# Edits to a minibinder against a PemK/MazF family toxin

The target is a type II toxin-antitoxin system PemK/MazF family toxin.

Target sequence: MMSGTQFRQGDVLLVPVPFSNLKDAKQRPALVISSTARNSRVEDMVICGITSNIKDEPYSVMLEQKDLAEGTLHFLSRIKADKLFTIHKAIVIRKLGRVNTTVLEQVKEEVRKVIA

Starting binder: MEELVDLLVEAFEGYIEKGDISSPEQFQIQLFYFLSNQFGLSEEQKEEFRSIKSDSDDVFEKLVDFVKSIIGGNEEFVEKVRSVVEKVKSVLN

Backbone model:
Amino acid sequence: MMSGTQFRQGDVLLVPVPFSNLKDAKQRPALVISSTARNSRVEDMVICGITSNIKDEPYSVMLEQKDLAEGTLHFLSRIKADKLFTIHKAIVIRKLGRVNTTVLEQVKEEVRKVIA
Amino acid sequence: MEELVDLLVEAFEGYIEKGDISSPEQFQIQLFYFLSNQFGLSEEQKEEFRSIKSDSDDVFEKLVDFVKSIIGGNEEFVEKVRSVVEKVKSVLN
């Protein structure tokens, strides 16, 4: 239930989006990749999935508690830069936190590789 | 202590429900991470944990024993932890 909230690039949100396991994909954390400027001008955002399945795979970036500028991370996770989705702001369940600049830039580089 | 055990149970039940567990090794790594951050581990405790072989037949029993050594021998707390570990074991079958 989100009202009046501005979403920024680097926010970690809880969203109803599957990305690797359809059985339990009802609510998953996701990283906002679209720029804050775009997020303020249009009703949708580009996100990439976050999973606590920590298998080392291409186009993923490890996410630990130390990599969050805001929020709590109970489990080691991976941000999957190749699991990109466009979502409407209205489906966001809540904000979970925010990554630091170092991790955000790493993920953006991985996204660039996916689409290069 | 009870609050920390309850946090462990709640967090790992959520982890199980997500279906993200793919191996005993991943569970062991996640347990170490959780314990280190929430309970705090001495360097001696960390070394003890790292000595547990993820591919051994008794890995889950050894993991329960390790957590027991941290939380003490309170039977109720140990049984809560054991229940979660058994659920993980079941999912990996």

All structures and binding outcomes here come from computation, not experiment.

## 1. Phe12Ala and Phe34Met

The starting binder is the first template. Its Phe12, in helix 1, rests against target Phe75, and its Phe34, in helix 2, against target His74. Predicted affinity is far lower with both replaced, and the mutant cannot be placed reliably on the target. Losing aromatic surface beside the target's rings is a plausible cause, though either edit could be responsible.

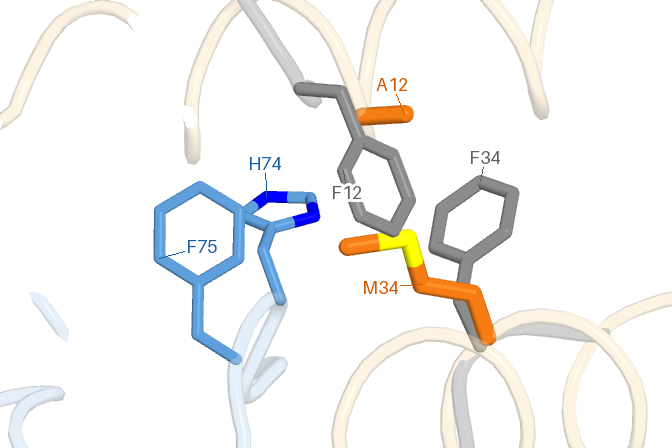
Phe12Ala and Phe34Met near target His74 and Phe75, with old side chains gray, new ones orange and target residues blue. Throughout, dashed lines are the polar contacts of just the one model drawn; the description keeps to bonds found in a majority of the models.

## 2. Lys18Arg and Asp20Glu

Binder Lys18 hydrogen-bonds through its backbone to target Arg28. Asp20, in the following loop, forms a salt bridge with that arginine, hydrogen-bonds to target Ser52 and touches Asn53. Computed binding is about the same, so the template stays. Both edits conserve charge and the main polar contacts, which probably explains the tie. Arg18 also lies against target Arg28, while Glu20 reaches target Thr51 and leaves Asn53.

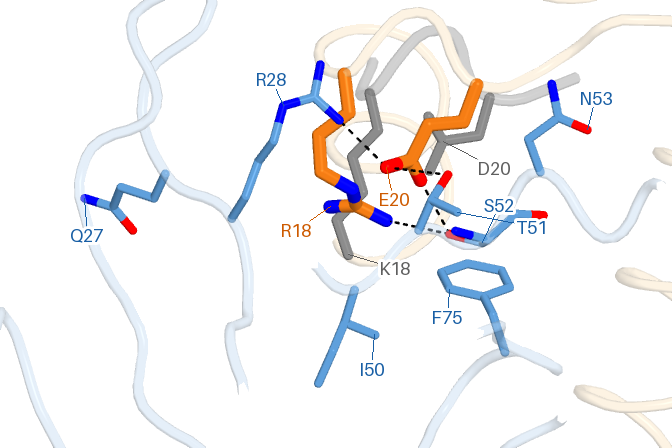
Asp20Glu and Lys18Arg with target Arg28, Thr51, Ser52 and Asn53.

## 3. Ala11Ser, Asp20Glu and Phe77Asn

Binder Ala11 touches target Phe75, Asp20 pairs with target Arg28, and Phe77, in helix 5, has no lasting target contact. The combination is computed to be unfavorable and is dropped. Ser11 still meets target Phe75 and Glu20 keeps the salt bridge, but binder Gln26 loses its hydrogen bond to the target Ile54 backbone. These contacts do not identify a responsible edit.

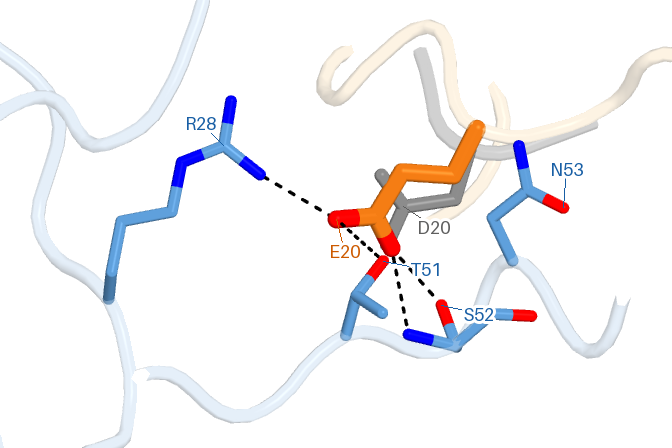
Asp20Glu with target Arg28, Thr51, Ser52 and Asn53.

## 4. Tyr15Pro, Lys18Arg and Phe77Asn

In helix 1, binder Tyr15 lies against target Ser52 and Phe75, and Lys18 bonds to target Arg28. Binder Phe77 makes no persistent contact. Predicted affinity is essentially unchanged, and the template is retained. Pro15 preserves the tyrosine's contacts. Arg18 bonds to the target Gln27 backbone but puts positive charge near Arg28. Extra packing around target His74 and Phe75 may offset hydrogen bonds lost by binder Asp20 and Gln26.

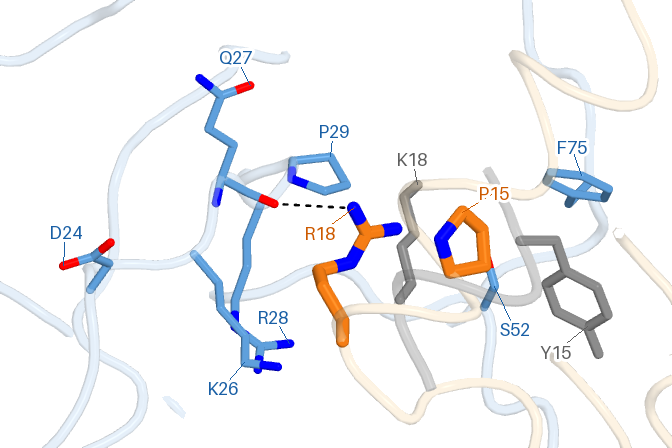
Lys18Arg and Tyr15Pro with target Gln27, Arg28, Ser52 and Phe75.

## 5. Tyr15Pro and Ser22Glu

Binder Tyr15 contacts target Ser52 and Phe75, while the loop residue Ser22 only grazes target Asn53. Computed binding goes up, and this mutant becomes the template. The longer Glu22 lies along target Asn53 and hydrogen-bonds to it. Pro15 keeps only the Phe75 contact, which binder Phe34 now shares. Binder Lys18 switches its bond to the target Gln27 backbone, and Gln26 leaves target Ile54. The glutamate's new bond is a likely contributor, although the edits are not tested separately.

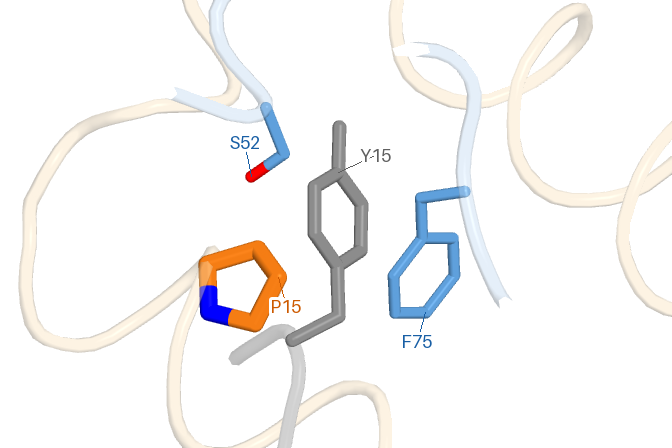
Tyr15Pro with target Ser52 and Phe75.

## 6. Phe12Val, Tyr33Met and Asn37Val

Binder Phe12 contacts target Phe75. In helix 2, Tyr33 covers target His74, Phe75 and Leu76 and hydrogen-bonds to the Gln65 backbone, while Asn37 brushes target Leu73. The edits are computed to be strongly unfavorable, with no dependable binding geometry, and are discarded. As in mutant 1, aromatic rings facing the target's 74–76 loop are removed, which suggests that their packing matters.

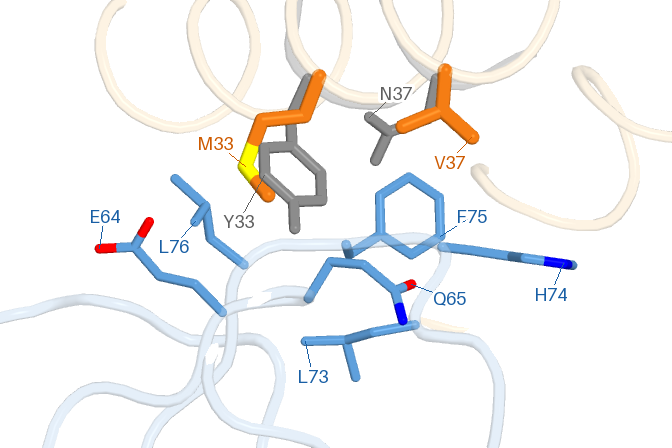
Tyr33Met and Asn37Val, overlaid on the template's pose, with target Gln65, Leu73, His74, Phe75 and Leu76.

## 7. Leu7Val, Gln30Val and Gln38Glu

Binder Leu7 rests on target His74, which Gln38 only skims. Gln30, in helix 2, hydrogen-bonds to the backbones of target Ser52 and Leu76 and lies against Phe75 and Leu76. Computed binding goes down sharply, the mutant's placement is uncertain, and the template stands. A valine side chain cannot make the bridging hydrogen bonds of Gln30, so that edit is a natural suspect, though the others may contribute.

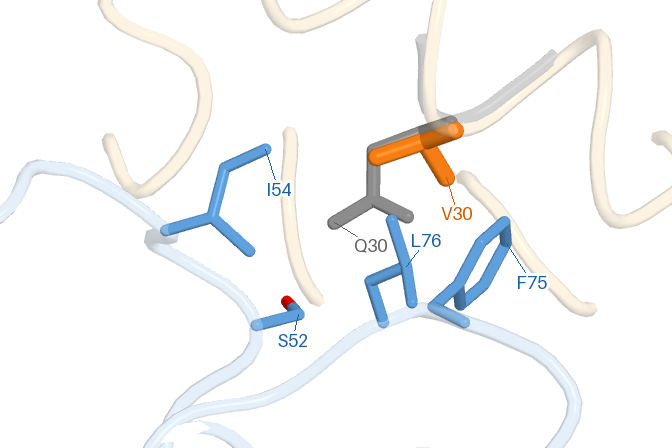
Gln30Val, superimposed on the template's pose, with target Ser52, Phe75 and Leu76.

## 8. Ala11Thr, Glu22Gln and Gln26Asn

Binder Ala11 sits against target Phe75, and both Glu22 and Gln26 hydrogen-bond to target Asn53. Predicted affinity is much lower, and no trustworthy complex emerges, so none of the edits is kept. Neutralizing one partner of Asn53 while shortening the other could disrupt that site, and the branched threonine might crowd target Phe75.

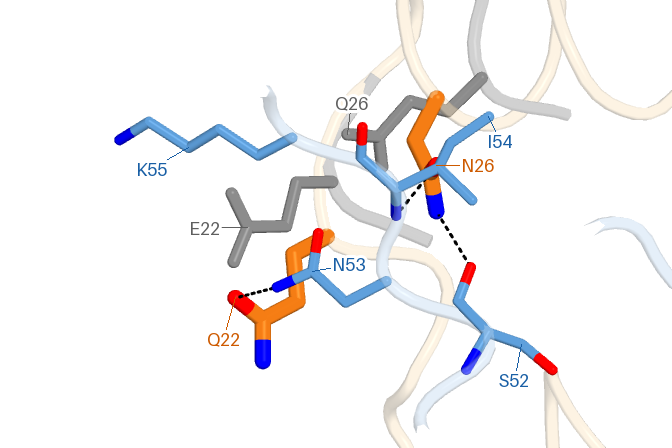
Gln26Asn and Glu22Gln with target Ser52, Asn53, Ile54 and Lys55.

## 9. Gln26Ala and Tyr33Phe

These edits remove polar groups from helix 2, where binder Gln26 bonds to target Asn53 and Tyr33 to the target Gln65 backbone. Computed binding goes down, leaving the template in place. Ala26 has no lasting contact, and Phe33 packs broadly but lacks the bonding hydroxyl. Binder Asn37 gains hydrogen bonds to target Gln65 and Leu73, while Lys18 and Asp20 lose some of theirs. The new contacts apparently fail to make up for the losses.

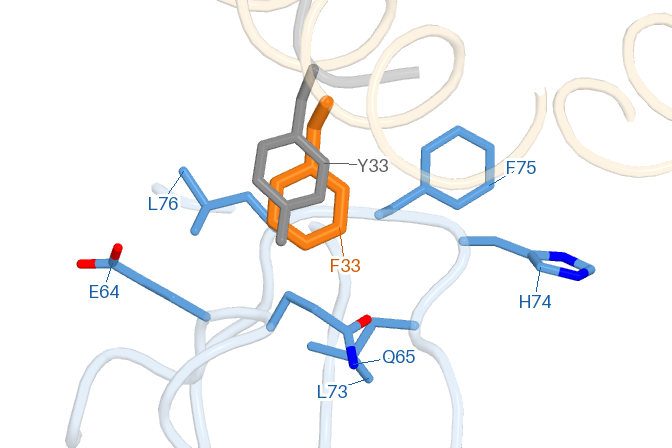
Tyr33Phe with target Glu64, Gln65 and Leu73 through Leu76.

## 10. Pro15Arg and Glu17Arg

In helix 1, binder Pro15 contacts target Phe75, and Glu17 lightly touches target Lys26. Predicted affinity is far lower for this mutant, which is set aside. Arg15 still meets target Phe75, and Arg17 makes no consistent contact. Such small contact changes do not explain the drop. Added positive charge near target Lys26 and Arg28 is one possibility.

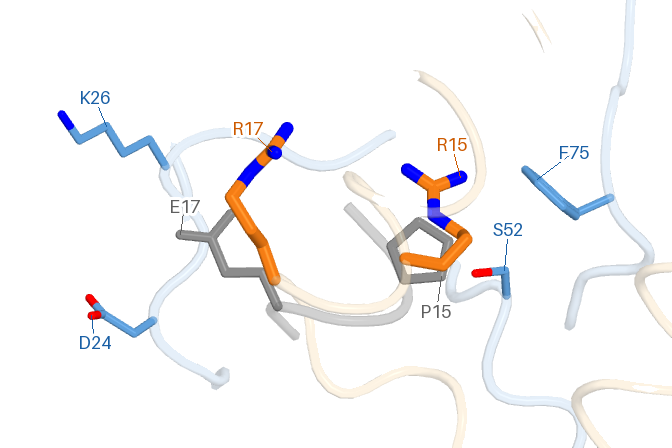
Pro15Arg and Glu17Arg with target Asp24, Lys26, Ser52 and Phe75.

## 11. Glu22Val, Tyr33Phe and Asn37Gln

Binder Glu22 bonds to target Asn53, Tyr33 bonds to the target Gln65 backbone, and Asn37 sits at the edge of target Leu73. The set is computed to be highly unfavorable, without a well-defined complex, and is not adopted. Neither Val22 nor Phe33 can form a side-chain hydrogen bond, so the loss of polar anchors in separate parts of the interface may be responsible.

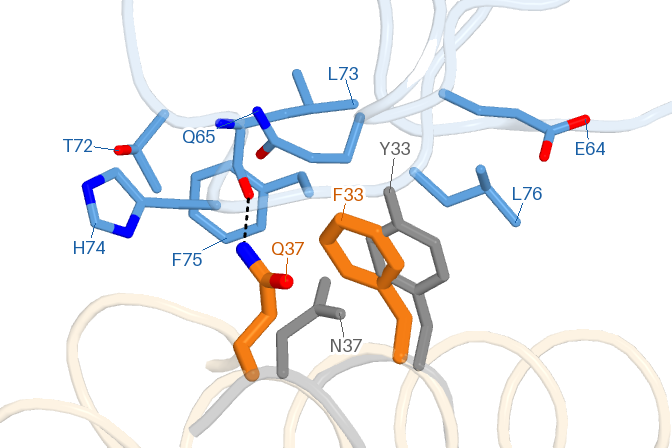
Tyr33Phe and Asn37Gln with target Gln65, Leu73, His74, Phe75 and Leu76.

## 12. Glu22Tyr and Tyr33Trp

Larger aromatic residues replace binder Glu22, bonded to target Asn53, and Tyr33, which spans target Gln65 and His74 through Leu76. Computed binding goes down steeply, and the template is unchanged. Tyr22 leans on target Asn53 and Lys55 without hydrogen-bonding, and binder Gln26 also loses its bond to Asn53. Trp33 retains only target Leu76, which suggests that the bigger ring fits the tyrosine's site poorly.

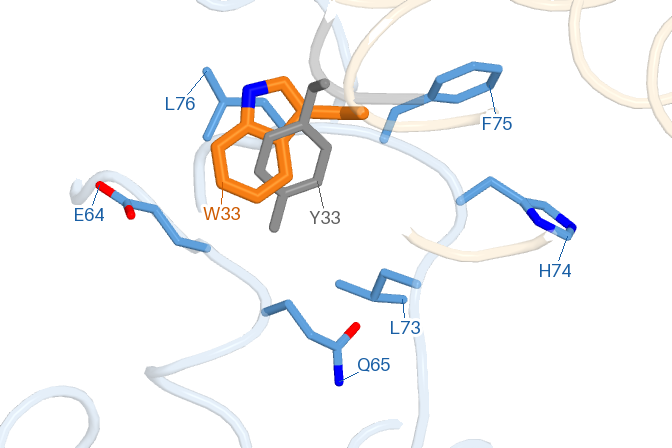
Tyr33Trp with target Gln65, His74, Phe75 and Leu76.

## 13. Leu4Lys, Asp20Glu and Asn37Gln

Binder Leu4 has no regular target contact, and Asn37 grazes target Leu73. Asp20 pairs with target Arg28 and hydrogen-bonds to Thr51 and Ser52. Predicted affinity is higher, and all three edits pass into the new template. Glu20 keeps those bonds and packs against target Thr51 in place of Ser52, while binder Phe34 regains target His74. Lys4 makes no lasting contact and Gln37 stays peripheral. Closer packing may help, but Asp20Glu brought no predicted gain in mutants 2 and 3, so it cannot take sole credit.

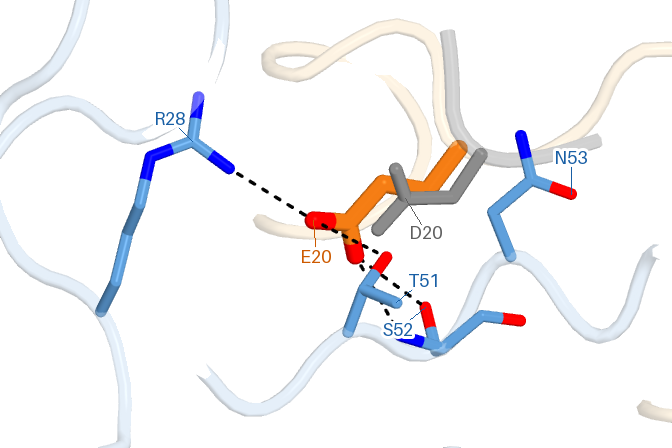
Asp20Glu beside target Arg28, Thr51, Ser52 and Asn53.

## 14. Glu20His and Gln38Arg

Binder Glu20 holds the salt bridge to target Arg28 and bonds to Thr51 and Ser52, whereas Gln38 has only slight contact with target His74. This pair is computed to be unfavorable and is not carried forward. His20 keeps a bond to target Ser52 but loses the salt bridge and the Thr51 bond, and Arg38 remains marginal. The missing negative charge opposite Arg28 is the likeliest cause.

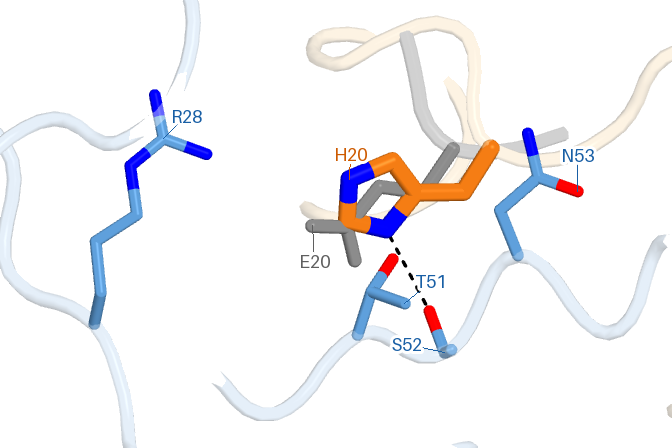
Glu20His with target Arg28, Thr51, Ser52 and Asn53.

## 15. Ala11Ser, Glu13Gln and Gln38Arg

Binder Ala11 touches target His74 and Phe75, Glu13 has no stable contact, and Gln38 skims target His74. Computed binding holds roughly level, so the template remains. Ser11 keeps only Phe75, Arg38 settles against His74, and Gln13 stays uninvolved. That Gln38Arg is tolerated here supports the inference that Glu20His drove the previous loss.

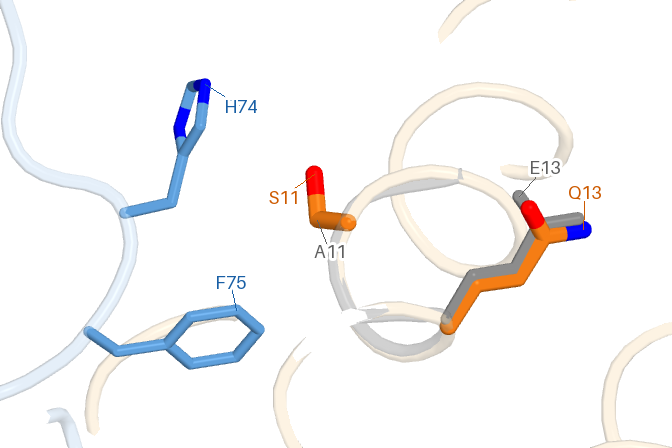
Ala11Ser and Glu13Gln with target His74 and Phe75.

## 16. Pro15Gly, Lys18Glu and Glu22Gln

Binder Pro15 rests on target Phe75, and Lys18 bonds to the target Gln27 backbone, close to the like-charged Arg28. Glu22 bonds to target Asn53 and, in this template, forms a salt bridge with Lys55. Predicted affinity is far lower, and the edits are dropped. Glu18 gains a salt bridge to target Arg28, but Gly15 and Gln22 scarcely reach their partners, and binder Phe34 leaves target Phe75. These losses probably outweigh the new charge pair.

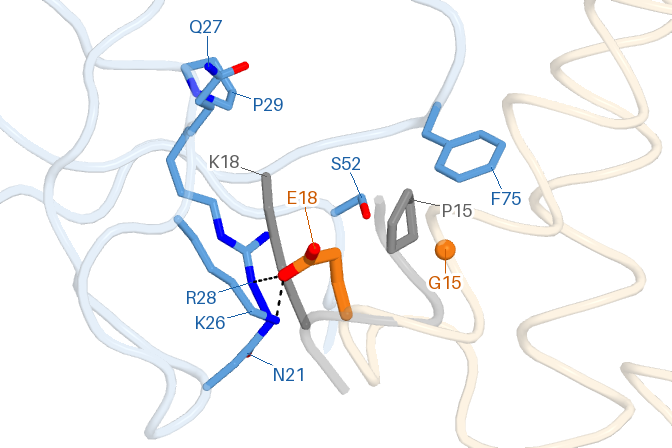
Lys18Glu and Pro15Gly with target Lys26, Gln27, Arg28 and Phe75.

## What the predictions favor

The best design is mutant 13, which carries Leu4Lys, Tyr15Pro, Asp20Glu, Ser22Glu and Asn37Gln. Its interface is modelled with confidence, and its predicted affinity is higher than that of the starting binder.

Final binder: MEEKVDLLVEAFEGPIEKGEIESPEQFQIQLFYFLSQQFGLSEEQKEEFRSIKSDSDDVFEKLVDFVKSIIGGNEEFVEKVRSVVEKVKSVLN

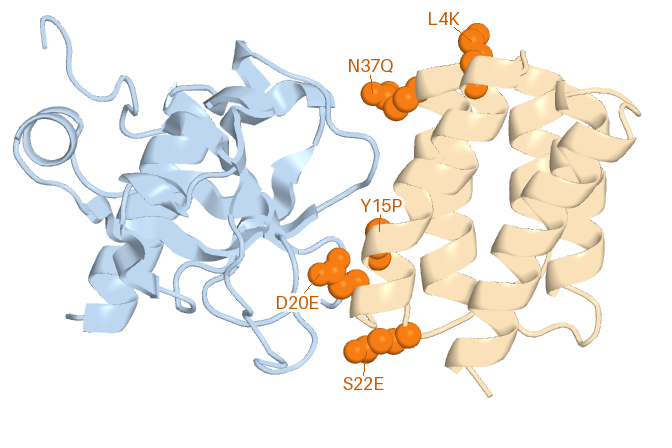
The whole final complex, with the target pale blue, the binder pale orange and side chains that differ from the start as orange spheres.

Every mutant combines edits, so preferences at single positions are inferences. The predictions favor a largely nonpolar surface around target His74, Phe75 and Leu76, built from binder Leu7, a small residue at 11, Phe12, proline or tyrosine at 15, Tyr33 and Phe34. Binder Ile29 covers the nearby target Ile54. Within this surface, Gln30 and Tyr33 supply hydrogen bonds to the target backbone.

Along the polar edge, the predictions favor aspartate or glutamate at binder position 20, facing target Arg28, Thr51 and Ser52. They also favor Glu22 opposite target Asn53 and Lys55, with Gln26 sharing Asn53. Binder position 18 accepts lysine or arginine, and position 38 glutamine or arginine.

The changes to avoid are those that accompany lower predicted affinity: shrinking Phe12, replacing Gln26, Gln30 or Tyr33, removing the negative charge of Glu20 or Glu22, and adding arginines at binder positions 15 and 17 together.